How can a small protein grip a site made largely of β-strands, where backbone groups need hydrogen-bond partners and greasy side chains lie among charged ones? That is the problem posed by the probable chemoreceptor glutamine deamidase CheD of Vibrio navarrensis. Every structure and outcome here comes from computation, with nothing measured in a laboratory.

The target sequence: MLSVQTIGSHIRRKLYLDPGKCVFGQQESQVCTTILGSCISVIFWHQRTRFFAICHYLAVGGGEQPNEAVERFGRYGKSVLPHMLTLVQQAGIAKSELQVMVVGGASSPNTTGLARQFQIAKRNIEFAHYFLKQHNLPIQFEDTGGEIGRRVSFDCLTGQLDVVLLSG

The starting binder, an 85-residue miniprotein: QVKAMPPPKIDVKGNTVRISFVEHGVKVELKGDVVTVRTPKAAVTRRLTEGEFNVDRNTRVKPAPNSVDVEVVDEYASMTVRITR

Co-folded model of the target and the binder:
């Protein structure tokens, strides 16, 4: 005898990803939002399993103190990107099935600190490209650079990415 | 604004189940061991023995030995409906 019932009905959670944090999971009914200036979000998505990982790193790294590494690993591309790749491997996902998206790296033109802001953004973008190339991870979507920050919304259940420029 | 998804319309006759997620334009028909799903973006027909599949980014079908789960997602909510055989 055939029967039909609703076994799940969920309001989707909205989560803000703070700078320096990394979130991962599988089949999570949530939308993850973050604001990017010179920082970079790298997003790993696996359609078949609905695995995701998303970061918000502030700088490339290489200067962090040893006793703060665990607490601050998500702030630095050199720390968080290898960690995210480890998560992919632990989930049993072949790199050839992984979708990769890169967003951020804006540098605001202003008279004070312009060179430093531009250099941080430029180095952040270059490191993402370097790391992903070193690991044979082609980028399926990229929205980097420019002068205007971005609001990013990543649907952790469907893999949909929305990027909106912040008007000033 | 976060909004709950309305329940689908369900019609069961003999060995055939029809489910309509009216506001999403998603229609599901299970007849015997064959499932057909139509959405605004795609239409897919599969035997249940072919396993789990996505119809589009928002619609997924997950067969099991004695049931079929249909998941529909929109911007605000998700819903899973189980057909028990």
């Amino acid at each position: 005898m055939l029967s039909v019932q609703t076994i799940g009905s969920h309001i989707r959670r909205k989560l803000y990803l703070d700078p320096g944090k990394c979130v991962f999971g599988q089949q999570e009914s949530q939308v993850c939002t973050t604001i990017l200036g010179s920082c970079i979000s790298v997003i790993f998505w696996h359609q078949r399993t609905r695995f995701f990982a998303i970061c918000h790193y502030l700088a490339v790294g290489g200067g962090e103190q040893p006793n703060e590494a665990v607490e601050r690993f998500g702030r630095y591309g050199k720390s968080v990107l290898p960690h995210m790749l480890t998560l992919v491997q632990q989930a049993g996902i072949a790199k050839s099935e992984l979708q990769v998206m890169v967003v951020g790296g804006a540098s605001s033109p202003n008279t004070t600190g312009l060179a430093r802001q531009f250099q941080i953004a430029k180095r952040n973008i270059e490191f993402a490209h370097y790391f992903l190339k070193q690991h044979n991870l082609p980028i399926q979507f990229e929205d980097t650079g420019g002068e205007i920050g971005r609001r990013v919304s990543f649907d952790c259940l469907t893999g949909q990415l929305d990027v909106v420029l912040l008007s000033g | 604004q976060v909004k709950a998804m309305p329940p689908p319309k369900i019609d069961v006759k003999g060995n055939t189940v029809r489910i309509s997620f009216v506001e999403h334009g998603v229609k599901v028909e299970l007849k015997g061991d064959v499932v057909t799903v139509r959405t605004p973006k795609a239409a897919v027909t599969r035997r249940l023995t072919e396993g789990e599949f996505n119809v589009d980014r928002n619609t997924r079908v997950k067969p099991a030995p004695n049931s079929v789960d249909v998941e529909v997602v929109d911007e605000y909510a998700s819903m899973t409906v189980r057909i028990t055989r």

Each design makes replacements in the best design so far and is compared with it.

Binder A4, in a loop, grazes target I11, and strand residue V81 grazes target V4, Q5 and T6. With A4K/V81Q, would the binder be expected to hold on more firmly?

Prediction: No, about as firmly as before. Q81 hydrogen-bonds to target T6 and its backbone, but contacts such as binder M79 with T6 disappear, perhaps cancelling the gain. The starting design stays.

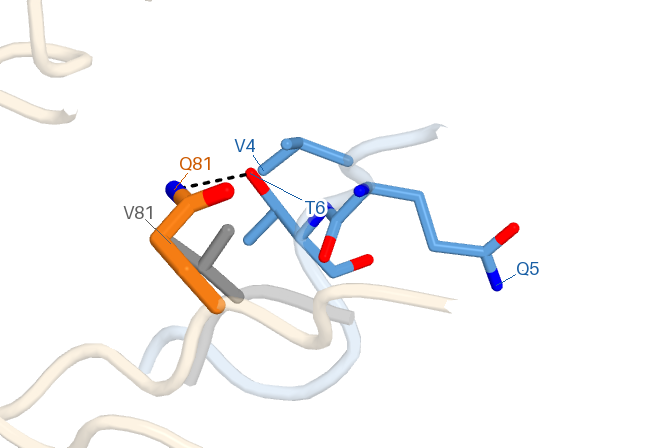
V81Q beside target V4, Q5 and T6, with the old side chain gray, the new one orange and target residues blue. In every panel, a dashed line is a polar contact in that particular model; the text counts only contacts that most of the models share.

Binder A4 lies at the fringe of target I11, and loop residue E52 has no steady partner. Will the modelled binding be less tight after A4K/E52F?

Prediction: Yes, less tight, and the binder cannot be placed reliably. A4K was tolerated alongside V81Q, so suspicion falls on trading an acid for an aromatic ring, though the contacts offer no explanation. The pair is dropped.

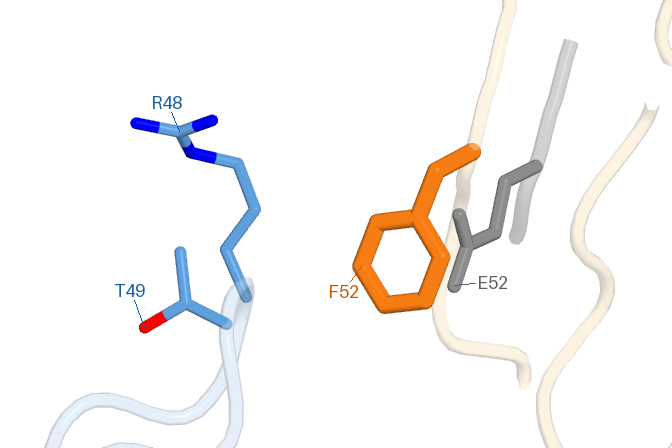
E52F with target R48 and T49.

In the binder's last strand, A77 brushes target H10 to R12, while S78 pairs backbones with target H10, T80 with I7 and G8, and T84 with S3. Does A77D/S78A/T80R/T84R leave the predicted affinity intact?

Prediction: No, it drops, and the docking becomes uncertain. Threonine favors strands, so losing it may loosen the pairing, but no single replacement can be blamed. None is kept.

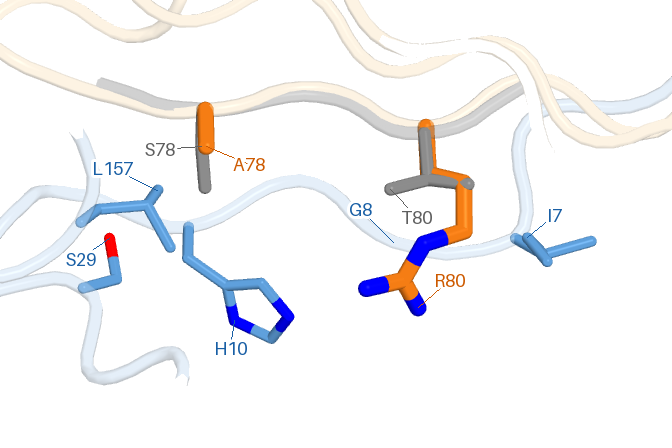
T80R and S78A laid onto the earlier pose, with target I7, G8, H10, S29 and L157.

Binder R57 hydrogen-bonds to the backbone of target T158 and G159, and E71 forms a salt bridge with target R50. Binder Y76 and R82 pair backbones with target R12 and Q5. If I introduce R57P/E71V/Y76M/R82Q, does computed binding go down?

Prediction: Yes, it drops, with no dependable arrangement. Proline cannot donate arginine's hydrogen bonds and valine cannot form a salt bridge, so several losses may add up. The set is discarded.

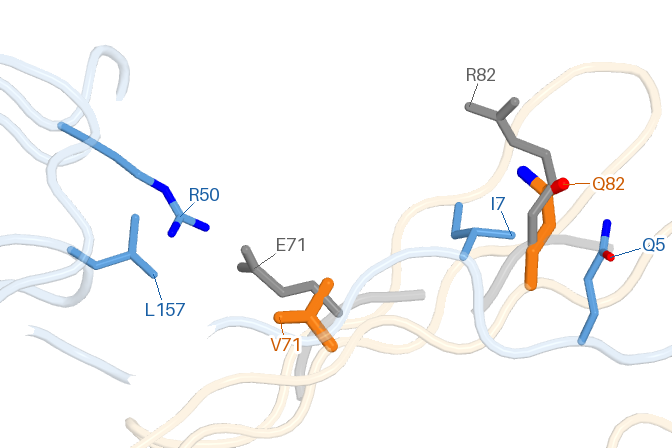
R82Q and E71V with target Q5, I7, R50 and L157.

Binder G14 lightly touches target L2, N54 skims Q47 and R50, E75 skims R12, and I83 rests against V4. Is G14A/N54H/E75L/I83P bad news for predicted binding?

Prediction: Yes, it's bad news, and the binder's position is unclear. Proline lacks a backbone NH and distorts strands, which makes I83P a plausible but unproven cause. The starting design remains the best so far.

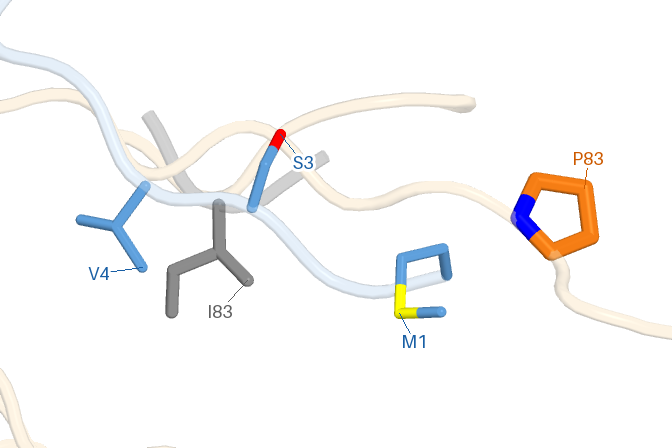
I83P laid onto the earlier pose, with target M1, S3 and V4.

Binder V17 sits against target L2 and V4, Y76 pairs backbones with target R12, and A4 and V81 make only glancing contacts. What is the modelled effect of A4K/V17A/Y76D/V81Q on binding?

Prediction: Positive. D76 keeps the backbone bond and adds a salt bridge to target K14. Binder K4 leans on target S9 and I11, Q81 bonds to T6, and A17 eases away from L2 and V4. Since A4K/V81Q alone was neutral, the gain probably needs V17A, Y76D or both. All four carry forward.

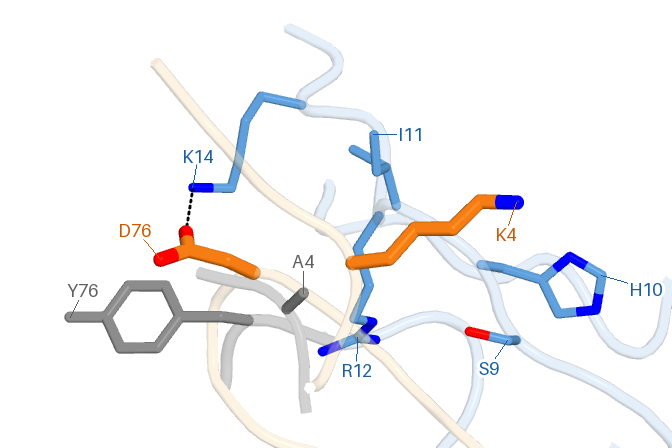
Y76D and A4K with target S9, H10, I11, R12 and K14.

Binder G51 sits in a loop without steady target contact. With G51P, would the binder be expected to hold on more firmly?

Prediction: Yes, more firmly. P51 has no steady contact either, so it may help by stiffening the loop. Elsewhere, binder R57 gains a salt bridge to target D162, while D76 loses its bridge to K14. G51P joins the best design so far.

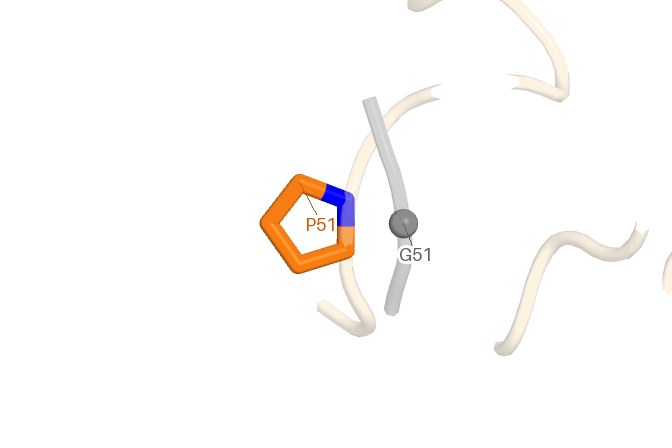
G51P, with no target residue near enough to draw.

Binder E71 pairs its charge with target R50, and I83 lies against target V4. Will the modelled binding be less tight after E71Q/I83H?

Prediction: Yes, far less tight, with no trustworthy placement. Glutamine has no charge, and histidine is a polar neighbor for valine, so either loss could be responsible. Neither replacement is kept.

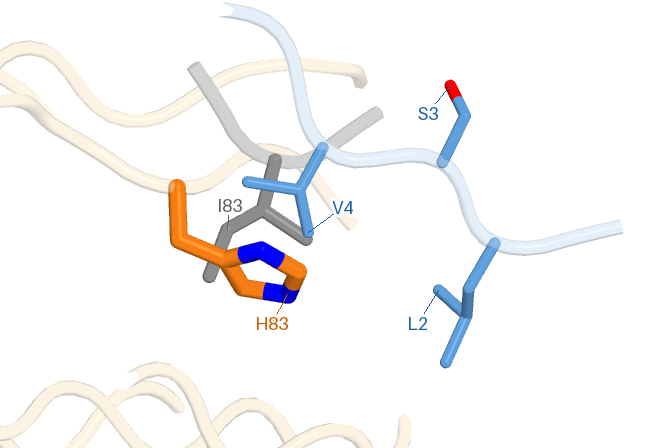
I83H laid onto the earlier pose, with target L2, S3 and V4.

Binder A17 grazes target L2 and V4, E71 bridges to R50, D76 pairs backbones with R12, and Q81 bonds to T6. Does A17G/E71K/D76E/Q81N leave the predicted affinity intact?

Prediction: No, it drops sharply, and the docking is unresolved. Lysine would face the like charge of target R50, asparagine may fall short of T6, and glycine may weaken its strand. Their shares cannot be separated, and all four are dropped.

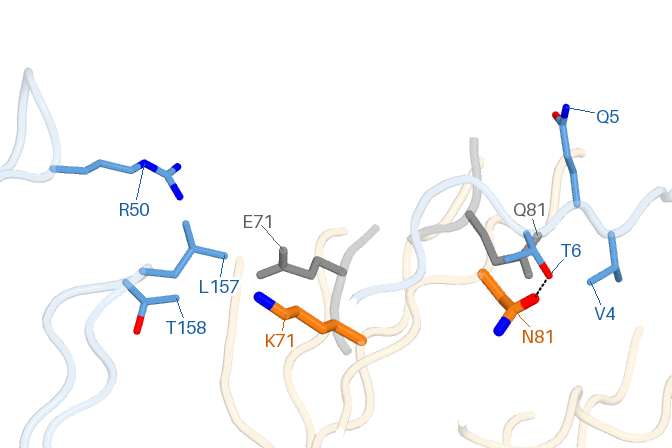
Q81N and E71K with target V4, Q5, T6, R50, L157 and T158.

Binder strand residue L30 just reaches target L2, and D76 bonds through its backbone to target R12. If I introduce L30E/D76Y, does computed binding go down?

Prediction: Yes, it drops. Both contacts survive, but binder M79 comes off target T6. A charge may suit the greasy surroundings of L2 poorly, and tyrosine gives up an acid near target R12 and K14. Either could matter, and neither is kept.

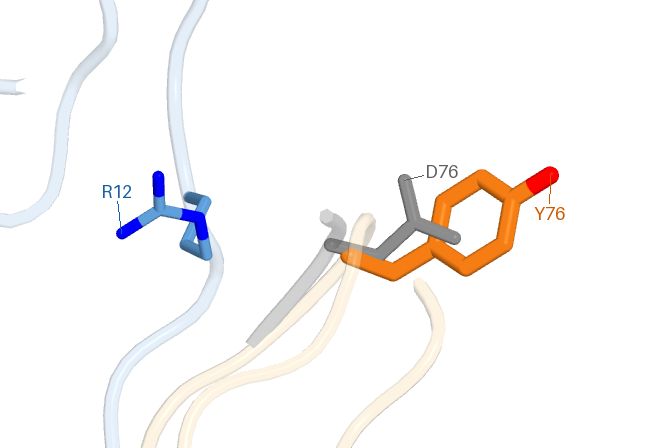
D76Y with target R12.

Binder V12, in the first strand, rests on target L2, while E71 bridges to target R50. Is V12L/E71V bad news for predicted binding?

Prediction: Yes, it's bad news. L12 still meets target L2, which gains binder A17 as a partner and loses R85. V71 has no steady contact at all. The missing salt bridge is the likelier cause, consistent with the other designs lacking E71. The pair is discarded.

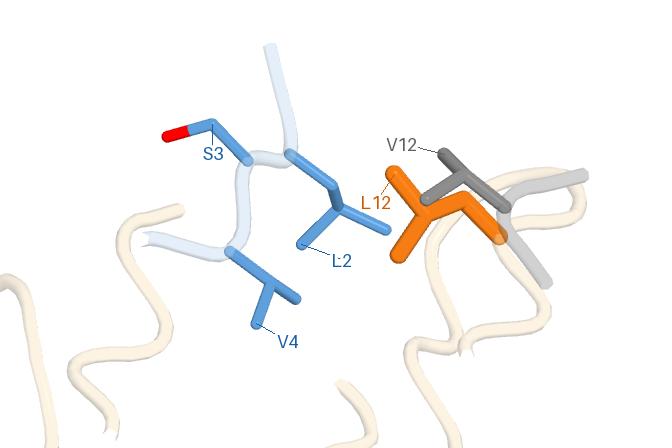
V12L with target L2, S3 and V4.

Binder R82 pairs backbones with target Q5 and lies across target I7. What is the modelled effect of R82Y on binding?

Prediction: Negative, and strongly so, leaving no reliable placement. This lone replacement shows that the side chain matters even where the hydrogen bond runs through the backbone. Arginine's long, flexible stem may cover I7 in a way that a rigid ring, or the shorter glutamine tried earlier, cannot. R82 stays.

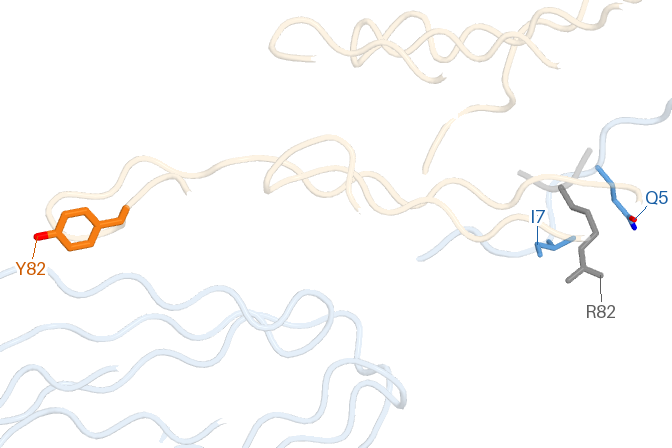
R82Y laid onto the earlier pose, with target Q5 and I7.

Binder V2, in the opening loop, leans on target I11, and strand residue K62 has no steady partner. With V2P/K62E, would the binder be expected to hold on more firmly?

Prediction: Yes, far more firmly. P2 keeps the I11 contact and E62 brushes target R50. Binder E52 now rests on target R48, and R60 hydrogen-bonds to that residue's backbone. An acid should suit this arginine-rich patch better than lysine, and proline may steady the loop, but neither is tested alone. Both carry forward.

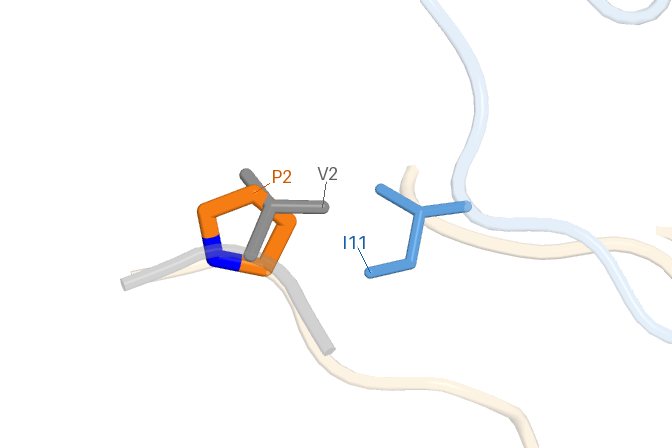
V2P with target I11.

Binder E52 rests on target R48, E71 on R50 and L157, M79 on T6, and R82 on I7 while pairing with Q5. Will the modelled binding be less tight after E52K/E71N/M79F/R82L?

Prediction: Yes, far less tight, and the binder finds no convincing position. Both acids facing target arginines are gone, one turned positive, and the strand takes a bulky ring and loses R82. Any of these could contribute, and none is kept.

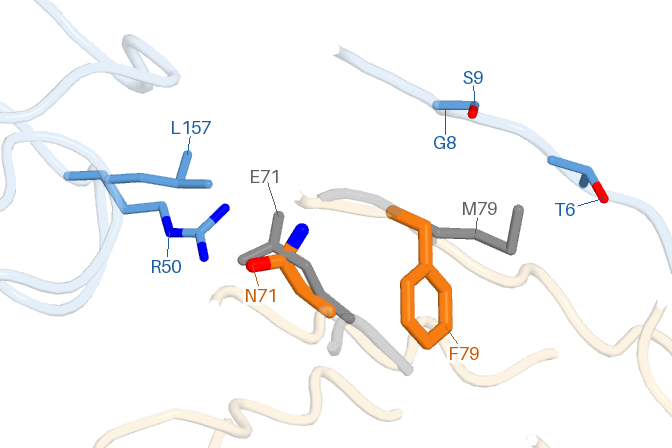
M79F and E71N laid onto the earlier pose, with target T6, G8, S9, R50 and L157.

Binder R60 hydrogen-bonds to the backbone of target Q47 and R48, and lies against target R50 despite their like charges. Does R60Y leave the predicted affinity intact?

Prediction: No, it drops. Y60 still lies against R50 but loses the hydrogen bonds, which apparently outweigh the repulsion. R60 stays.

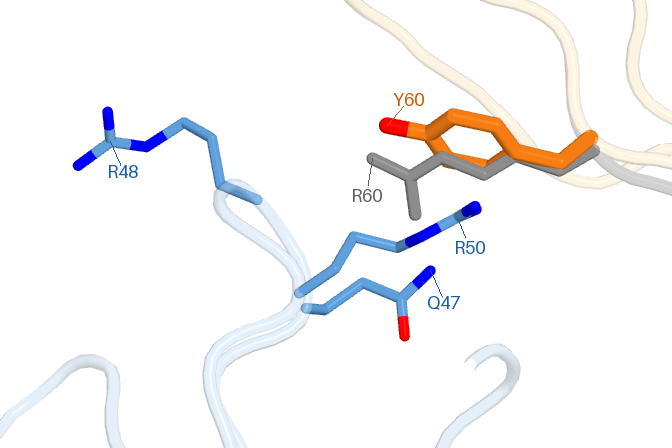
R60Y with target Q47, R48 and R50.

The best design overall carries V2P/A4K/V17A/G51P/K62E/Y76D/V81Q. It is predicted to bind far better than the start, with a confidently modelled interface.

Its sequence: QPKKMPPPKIDVKGNTARISFVEHGVKVELKGDVVTVRTPKAAVTRRLTEPEFNVDRNTRVEPAPNSVDVEVVDEDASMTQRITR

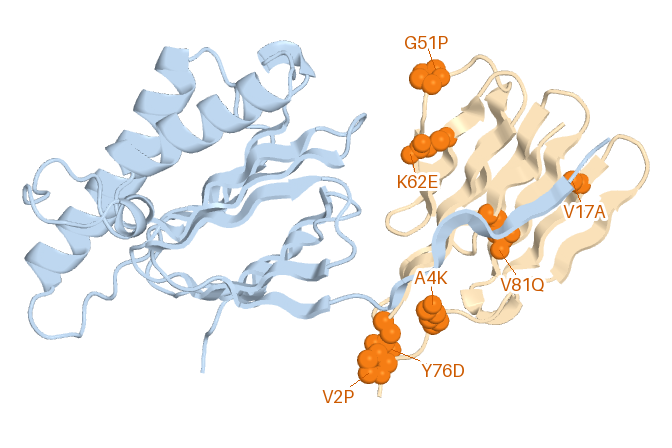
The final complex, with the target pale blue, the binder pale orange and side chains that differ from the start as orange spheres.

What, then, does this target want? The predictions favor an unbroken strand pairing with target S3 to R12, through binder D76, S78, T80, R82 and T84. Along it they favor arginine at 82 over target I7 and a greasy residue at 83 against V4, with M79 and Q81 meeting T6. Nonpolar binder I10, V12 and I19 cover target L2 and V4, while P2 and K4 cover I11.

Around target R48 and R50, the predictions favor acids at binder 52, 62 and especially 71, although that evidence comes from combined replacements. They also favor R60 for its bonds to the target backbone, R57 facing target D162, and proline in the loop at 51. They disfavor tyrosine at 60 or 82 and, less certainly, proline or histidine at 83, loss of the pairing strand's threonines, and lysine facing the target's arginines.